# Changing a minibinder against sirohydrochlorin cobaltochelatase

Our target was sirohydrochlorin cobaltochelatase from Pigmentiphaga.

Target sequence: MSGRPDMRDETDITAGLDVPAANDMTDVSDAATAQGANPRAMILFAHGARDPRWAEPLHRLADSVRAREPGLPVAIAFLELMTPTLQDAVDMLAAQGARQVDLLPVFWSGAGHVVRDLPDMLRAAQSRHPGMRVRVLPVLSDLPGVLDAVAAAAIDLARTDIHDA

Starting binder: SDSDFYKKLLREQLKILIKLLEKLIESGDFTEEEREEMIEDIERAMDMIFLIFLAIALDEREENQ

Modelled complex:
């Protein structure tokens, strides 16, 4: 409940508060302290590129996440050169009601400058949405099983004939 | 299927990375700002290569179901 800036000030009754059963019932002041729903969402975050074909592998990854977790909203965001930006993705998920957003950095290594700045960038984007909590997950390459899958794909390619004209 | 598309993207991205690396090897006349920009471009290329390999792996697992 403390997340209601001026919600109660005579204009904000509908803001975010359901007064359930709207009507009547009960002693709503007891109901709660912000036992908010915890709708979750995920952002897949990548660098971006000038050629739009470079977004396709990211869309493929997003489709794989959605197939495994159909109820989880998944947004794609880019650091630069493409939309949506990180701010765009956070704003869109907030408008859809997300309250807990995990950002997956789609990067090879956690050592780059972008990955080091991500927590601050994500918190800056979240600052427009004070009821949202955000978290940066480990980079994609650090997740269990990911490097094994990449290695298997690389070995399979090396065993097939990849023609180079 | 989509695997051929990703293989073509991989080849193109590898060419970009190789050109960036040749530039670094051949020259010592970069300002610090130019060197940082080149490193960021190399990191972007490496991240794209990694993501392309992952997409290929995901497609191959679906084809083998």
């Amino acid at each position: 409940m403390s997340g209601r800036p001026d919600m109660r000030d005579e204009t904000d009754i509908t803001a975010g508060l359901d007064v359930p059963a709207a009507n009547d019932m009960t002693d709503v002041s007891d109901a709660a302290t912000a036992q908010g729903a915890n709708p979750r969402a995920m952002i897949l975050f990548a660098h971006g590129a000038r050629d739009p074909r470079w977004a396709e592998p990211l869309h493929r990854l997003a489709d794989s996440v959605r197939a495994r977790e159909p109820g989880l909203p998944v947004a794609i965001a880019f650091l630069e050169l493409m939309t949506p930006t990180l701010q765009d993705a956070v704003d869109m998920l907030a408008a859809q009601g997300a309250r807990q957003v995990d950002l997956l950095p789609v990067f090879w290594s956690g050592a780059g400058h972008v990955v080091r700045d991500l927590p601050d960038m994500l918190r800056a984007a979240q600052s427009r949405h004070p009821g949202m909590r955000v978290r940066v997950l480990p980079v994609l390459s650090d997740l269990p099983g990911v490097l094994d899958a990449v290695a298997a794909a690389a070995i399979d390619l090396a065993r097939t004939d990849i023609h180079d004209a | 299927s989509d695997s051929d598309f990703y293989k073509k993207l991989l080849r193109e991205q590898l060419k970009i990375l190789i050109k960036l690396l040749e530039k670094l090897i051949e020259s010592g006349d970069f300002t610090e700002e130019e060197r940082e920009e080149m490193i960021e471009d190399i990191e972007r290329a490496m991240d794209m290569i990694f993501l392309i390999f992952l997409a290929i792996a995901l497609d191959e697992r679906e084809e083998n179901q």

Every structure and binding outcome here is a computed prediction, with no measurement behind it.

## Phe5Lys/Ile52Phe

We begin with both binder helices. Phe5, on the first, rested against the target's Arg53 and Glu56; Ile52, on the second, met target Trp54. With Phe5Lys/Ile52Phe, binding was likely to be poorer. No reliable pose emerged, and either change could have been responsible.

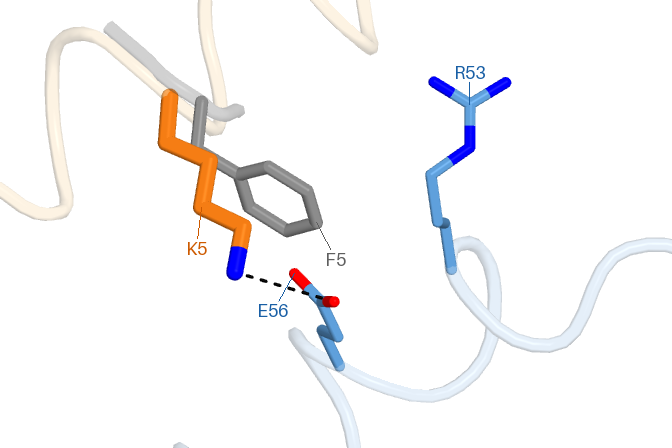
Phe5Lys beside target Arg53 and Glu56, with old side chains gray, new ones orange and target residues blue. These views use one predicted model apiece and draw its polar contacts as dashes; the description keeps to bonds found in a majority of the models.

## Leu51Tyr

Leu51 sat among the target's Pro57, Leu58 and Val106. The binder with Leu51Tyr was expected to bind less avidly than the starting design. Its placement became uncertain, perhaps because this greasy site could not accommodate a larger ring bearing a hydroxyl.

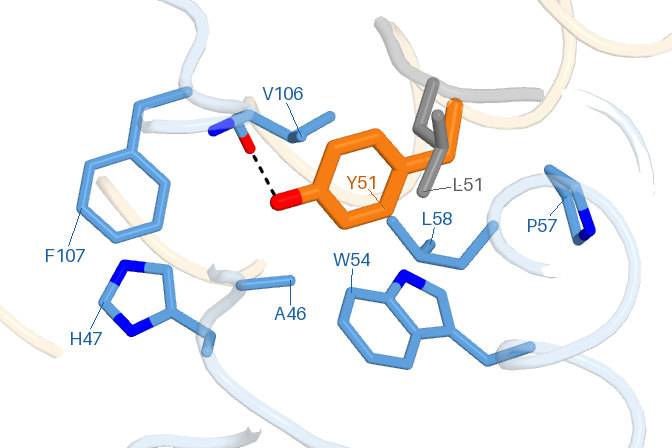
Leu51Tyr with target Trp54, Pro57, Leu58 and Val106.

## Phe50Leu

Next door, Phe50 touched target Phe107, Trp108, Leu140, Ser141, Val146 and Val150. Introducing Phe50Leu was predicted to improve binding, so it was kept. Leucine retained only Trp108, Leu140 and Ser141. Binder Leu51 gained target Leu61, while binder Leu54 lost Val150. The smaller side chain may have let the helix settle better.

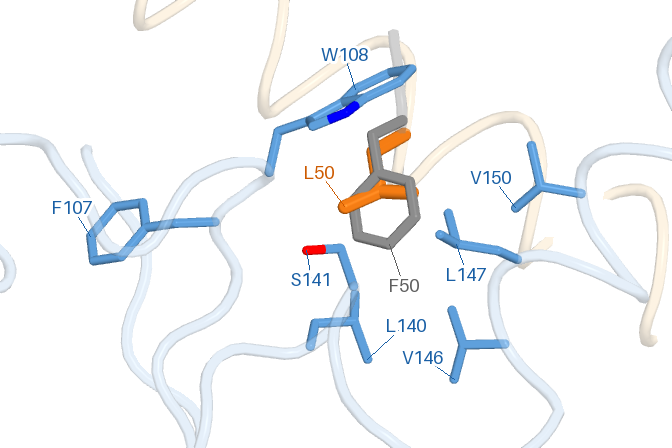
Phe50Leu with target Phe107, Trp108, Leu140 and Ser141.

## Leu9Met/Phe53Leu/Leu58Tyr

Leu9 contacted target Arg53, Trp54 and Pro57; Phe53 covered target Val150, Ala153, Ala154 and Leu157; binder Leu58 met target Arg60, Leu61 and Ser64. Against the best design so far, this combination was predicted to be far weaker. Without a dependable pose, the blame could not be divided.

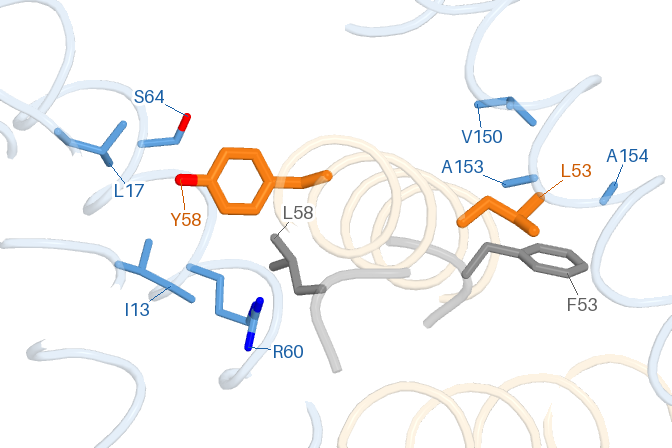
Phe53Leu and Leu58Tyr with target Arg60, Ser64, Val150 and Ala154.

## Glu40Phe/Arg44Lys

Glu40 lay near a like charge, target Glu80. Arg44 formed a salt bridge with that glutamate, hydrogen-bonded to target His47 and the Gly48 backbone, and touched Ala49. The prediction for Glu40Phe/Arg44Lys was enhanced binding, and both stayed.

Phe40 lay against target His47 and Leu79, while Lys44 preserved the salt bridge and backbone bond. Trading repulsion for packing plausibly helped, though neither change was tested alone.

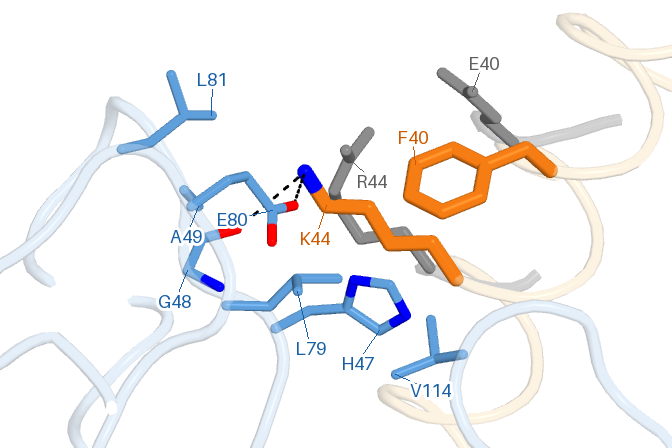
Glu40Phe and Arg44Lys with target His47, Gly48, Leu79 and Glu80.

## Tyr6Phe/Met46Ala/Phe53Leu

Tyr6 lay along target Glu56, Pro57 and Arg60, Met46 grazed target Trp108, and Phe53 reached target Val150, Ala154 and Leu157. With these changes, modelled binding was better, and all were carried forward.

Phe6 and Ala46 kept their predecessors' contacts, Leu53 held only Val150, and binder Asp47 gained a hydrogen bond to target His47. This hardly explained the gain, but Phe53Leu was evidently tolerable in this company.

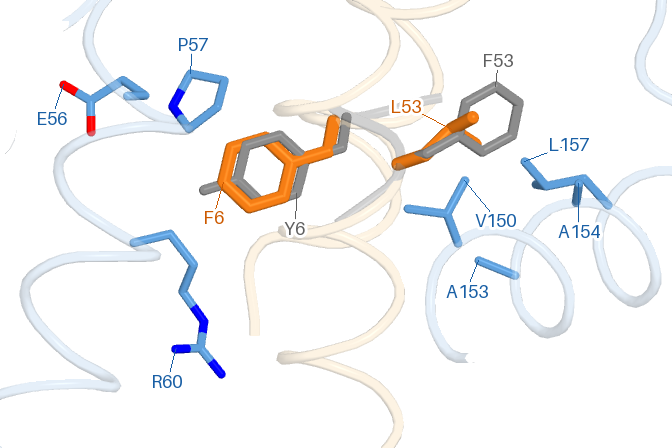
Tyr6Phe and Phe53Leu with target Glu56, Pro57, Arg60 and Val150.

## Arg11Ser

Arg11 leaned on target Ile162. The binder with Arg11Ser was expected to bind about as avidly as the best design so far, and was not adopted. Serine made no lasting contact, and binder Glu43 lost its hydrogen bond to target His113, suggesting neither interaction mattered much here.

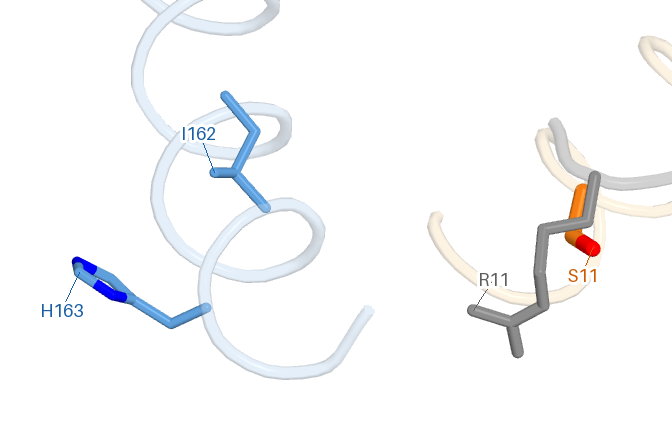
Arg11Ser near target Ile162 and His163.

## Phe40Tyr/Asp47Arg

Phe40 rested on target His47. Asp47 hydrogen-bonded to that histidine and the target's Trp108 backbone, and touched Phe107. Introducing both changes was predicted to weaken binding greatly. No convincing pose remained. A long, positive arginine may have crowded the site, although the tyrosine could not be cleared.

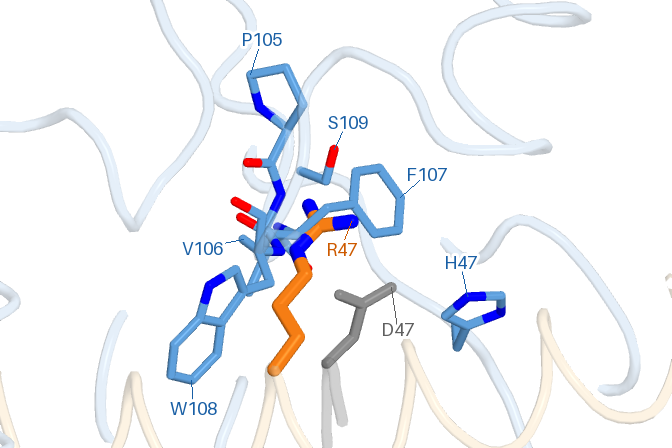
Asp47Arg, laid onto the earlier design's pose, with target His47, Phe107 and Trp108.

## Leu10Met/Ala46Val/Leu50Ala

Leu10 brushed target Leu157, Ala46 brushed target Trp108, and Leu50 met Trp108, Leu140 and Ser141. Against the best design so far, the prediction was roughly equivalent, so none was kept.

Ala50 retained only Trp108, which Val46 still just grazed. However, Met10 now packed against Leu157, and binder Leu53 and Ile56 reached target Ala153. Gains may have offset losses.

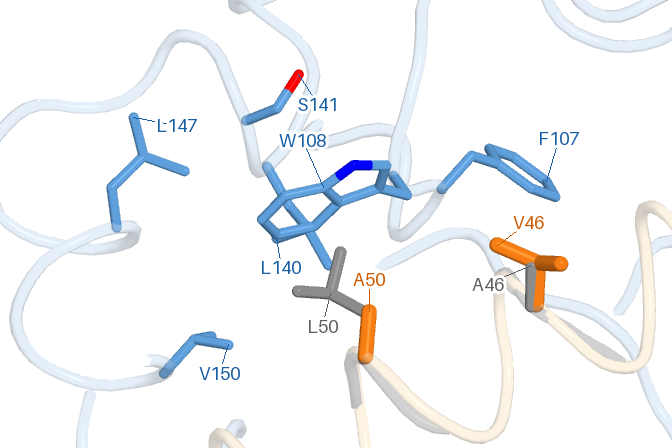
Leu50Ala and Ala46Val with target Trp108, Leu140 and Ser141.

## Leu53Tyr/Ala55Arg

Leu53 touched target Val150, and Ala55 nestled against target Pro57 and Arg60. The computed verdict on this pair was sharply reduced binding. The pose was unreliable. Arginine beside Arg60 could have brought crowding and repulsion, and tyrosine's hydroxyl may have suited its nonpolar surroundings poorly.

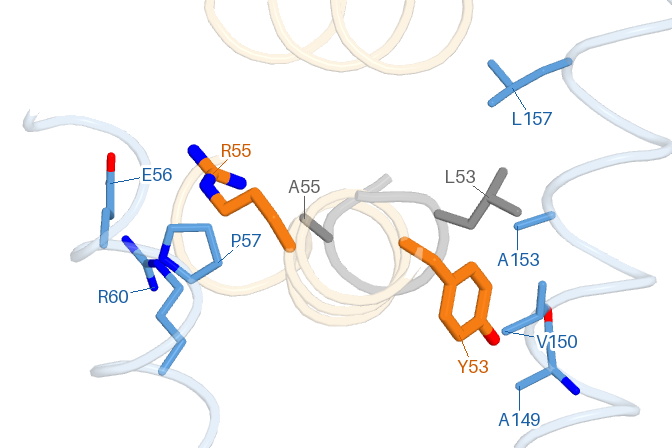
Ala55Arg and Leu53Tyr with target Pro57, Arg60 and Val150.

## Asp47Ser

Now back to Asp47, which contacted target His47, Phe107 and Trp108. With Asp47Ser alone, binding was likely to be comparable, and the best design so far stood. Serine gave up His47 but kept Phe107 and the Trp108 backbone bond, suggesting that a small polar group sufficed without a charge.

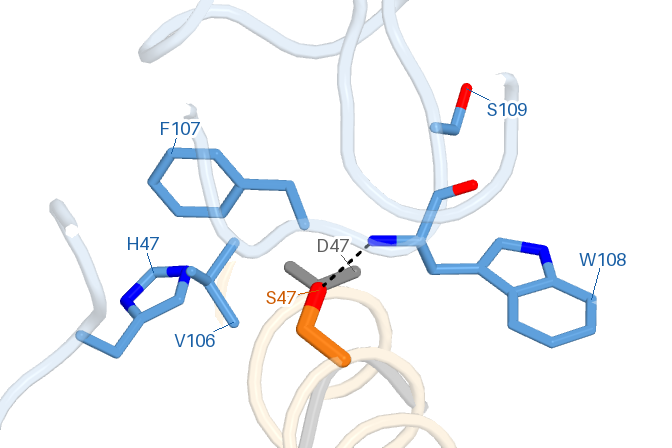
Asp47Ser with target His47, Phe107 and Trp108.

## Leu10Ile/Leu54Lys

Leu10 only skimmed target Leu157, whereas Leu54 sat against target Leu61 and Leu140. The binder with both changes was expected to bind far less avidly. It had no trustworthy pose. Burying lysine's charge between leucines seemed the likelier cause, though it was not isolated.

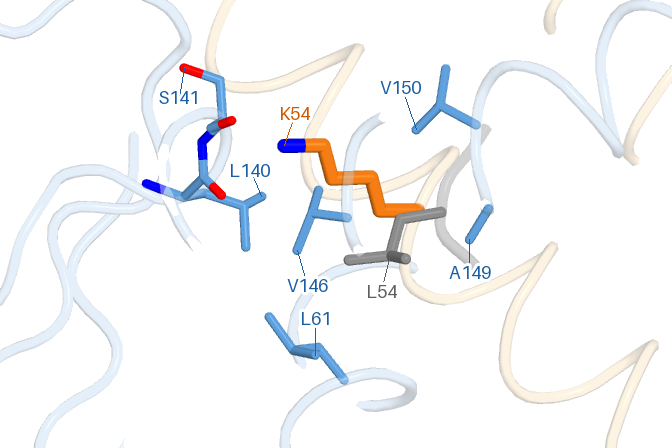
Leu54Lys, laid onto the earlier design's pose, with target Leu61 and Leu140.

## Asp47Asn/Leu51Phe/Glu62His

Asp47 bonded to target His47 and Trp108, Leu51 contacted target Pro57, Leu58, Leu61 and Val106, and Glu62 paired with target Arg60. Introducing these changes was predicted to weaken binding severely. The binder could not be placed with confidence. A ring at 51 again looked suspect, but removing a salt bridge or adding the asparagine could also have contributed.

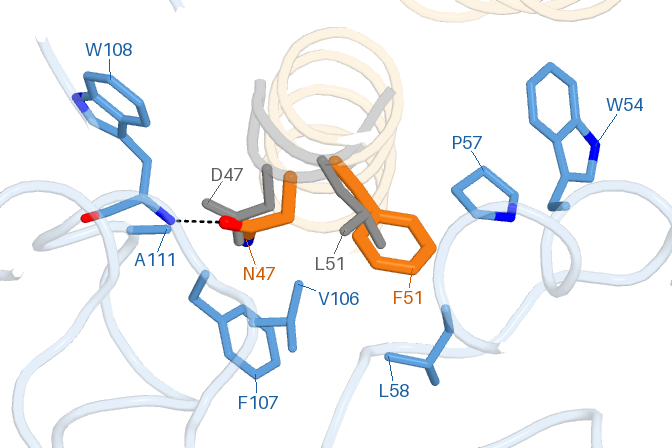
Leu51Phe and Asp47Asn with target Pro57, Leu58, Val106 and Trp108.

## Lys7Ile/Leu10Tyr/Leu58Trp

Lys7 and, faintly, Leu10 touched target Leu157. Binder Leu58 met target Leu61 and Ser64, its backbone bonding to Arg60. Against the best design so far, modelled binding was far weaker.

Ile7 kept Leu157, Tyr10 found no steady partner, and Trp58 touched only Arg60. Binder Leu9, Glu12 and Gln13 all lost target Trp54, although Leu51 gained it. The added bulk may have shifted the binder.

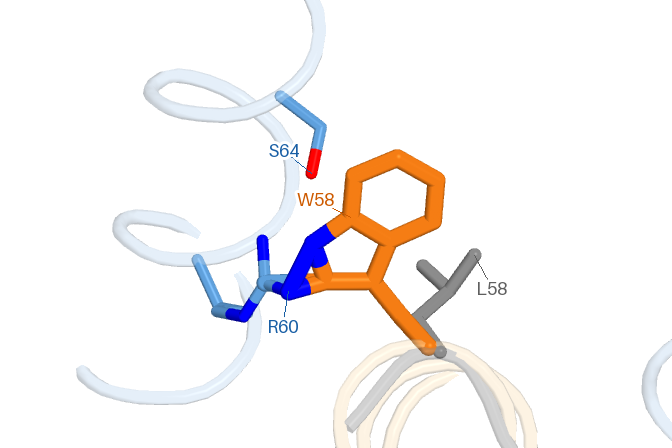
Leu58Trp with target Arg60 and Ser64, the old binder laid onto the new pose.

## Gln13Met/Asp47Ser/Met48Phe

Gln13 and Met48 both touched target Trp54, while Asp47 contacted target His47, Phe107 and Trp108. The prediction for this combination was enhanced binding, and all three were kept.

Met13 stayed on Trp54, Phe48 spanned Trp54 and His47, and Ser47 held the Trp108 backbone. Since the serine alone had been neutral, more hydrophobic packing around Trp54 probably helped, through either or both of the other changes.

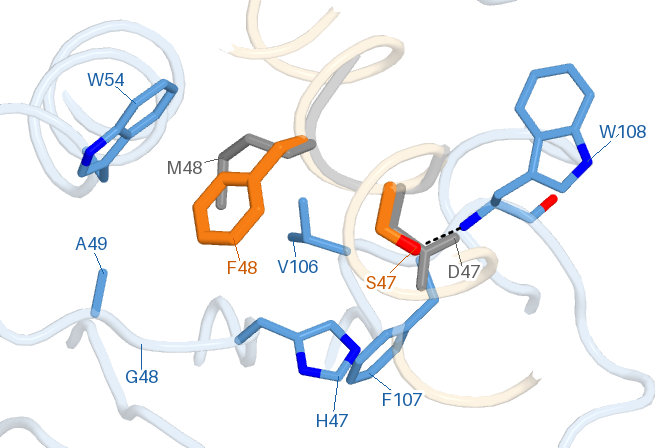
Asp47Ser and Met48Phe with target His47, Trp54, Phe107 and Trp108.

## Ile16Leu/Glu37Arg/Ala55Gly

Ile16 had no steady target partner, Glu37 grazed target Arg8, and Ala55 sat against target Pro57 and Arg60. With these changes, binding was likely to be much poorer. None of the new residues held a contact, and hydrogen bonds from binder Arg11 and Leu58 disappeared. Glycine may have cost both packing and helix stability, though it was not tested alone.

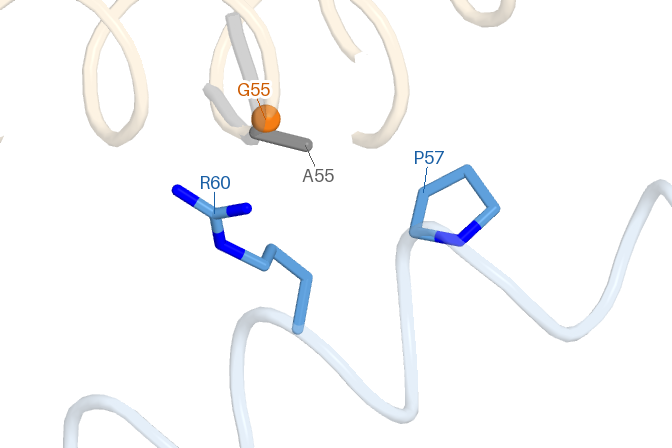
Ala55Gly with target Pro57 and Arg60.

## Arg11Met

By now, Arg11 hydrogen-bonded to the backbone of target Ile162. The binder with Arg11Met was expected to bind less avidly than the best design so far. Methionine touched Ile162 but could not supply that bond. Serine had been tolerated in an earlier design, so the position's value may have depended on context.

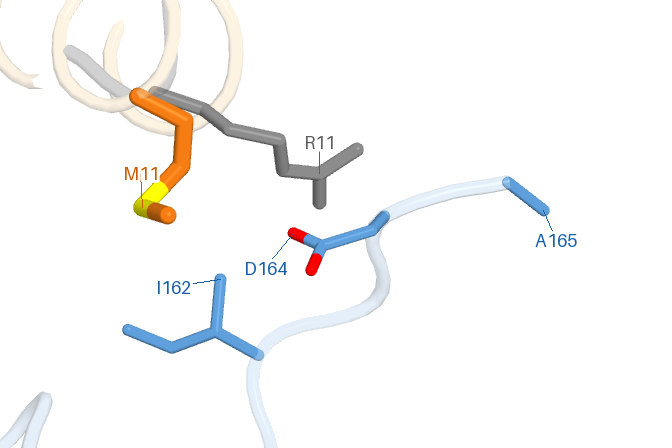
Arg11Met with target Ile162, Asp164 and Ala165.

## What the predictions favored

The best design overall combined Tyr6Phe/Gln13Met/Glu40Phe/Arg44Lys/Met46Ala/Asp47Ser/Met48Phe/Phe50Leu/Phe53Leu. It had a confidently modelled interface and was predicted to bind far better than the start.

Final binder: SDSDFFKKLLREMLKILIKLLEKLIESGDFTEEEREEMIFDIEKAASFILLILLAIALDEREENQ

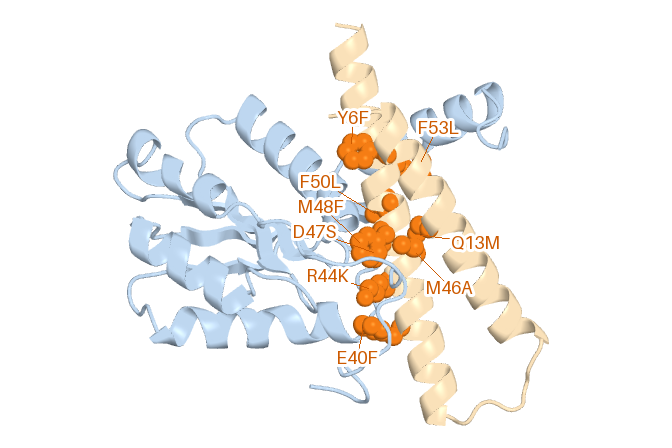
The final complex, with the target pale blue, the binder pale orange and changed side chains as orange spheres.

So what did this target want? The predictions favored a hydrophobic core of moderate-sized side chains: leucines at binder positions 50, 51, 53, 54 and 58, facing target Trp108, Leu140, Val150 and Leu61, with a small alanine at 55. Around the target's Trp54 and His47, they favored methionine at binder position 13 and phenylalanines at 40 and 48. Binder Phe5, Phe6 and Leu9 covered the target's Arg53 to Arg60 stretch.

The favored polar contacts joined a small residue at binder position 47 to the target's Trp108 backbone, and binder Arg11 to the Ile162 backbone. Salt bridges paired binder Lys44 with target Glu80, binder Glu12 with target Arg53, and binder Asp59 and Glu62 with target Arg60.

The clearest thing to avoid was tyrosine at binder position 51, followed by methionine at 11. On weaker evidence from combined changes, the predictions also disfavored phenylalanine at 51, large rings at 58, positive charges at 47, 54 or 55, and glycine at 55.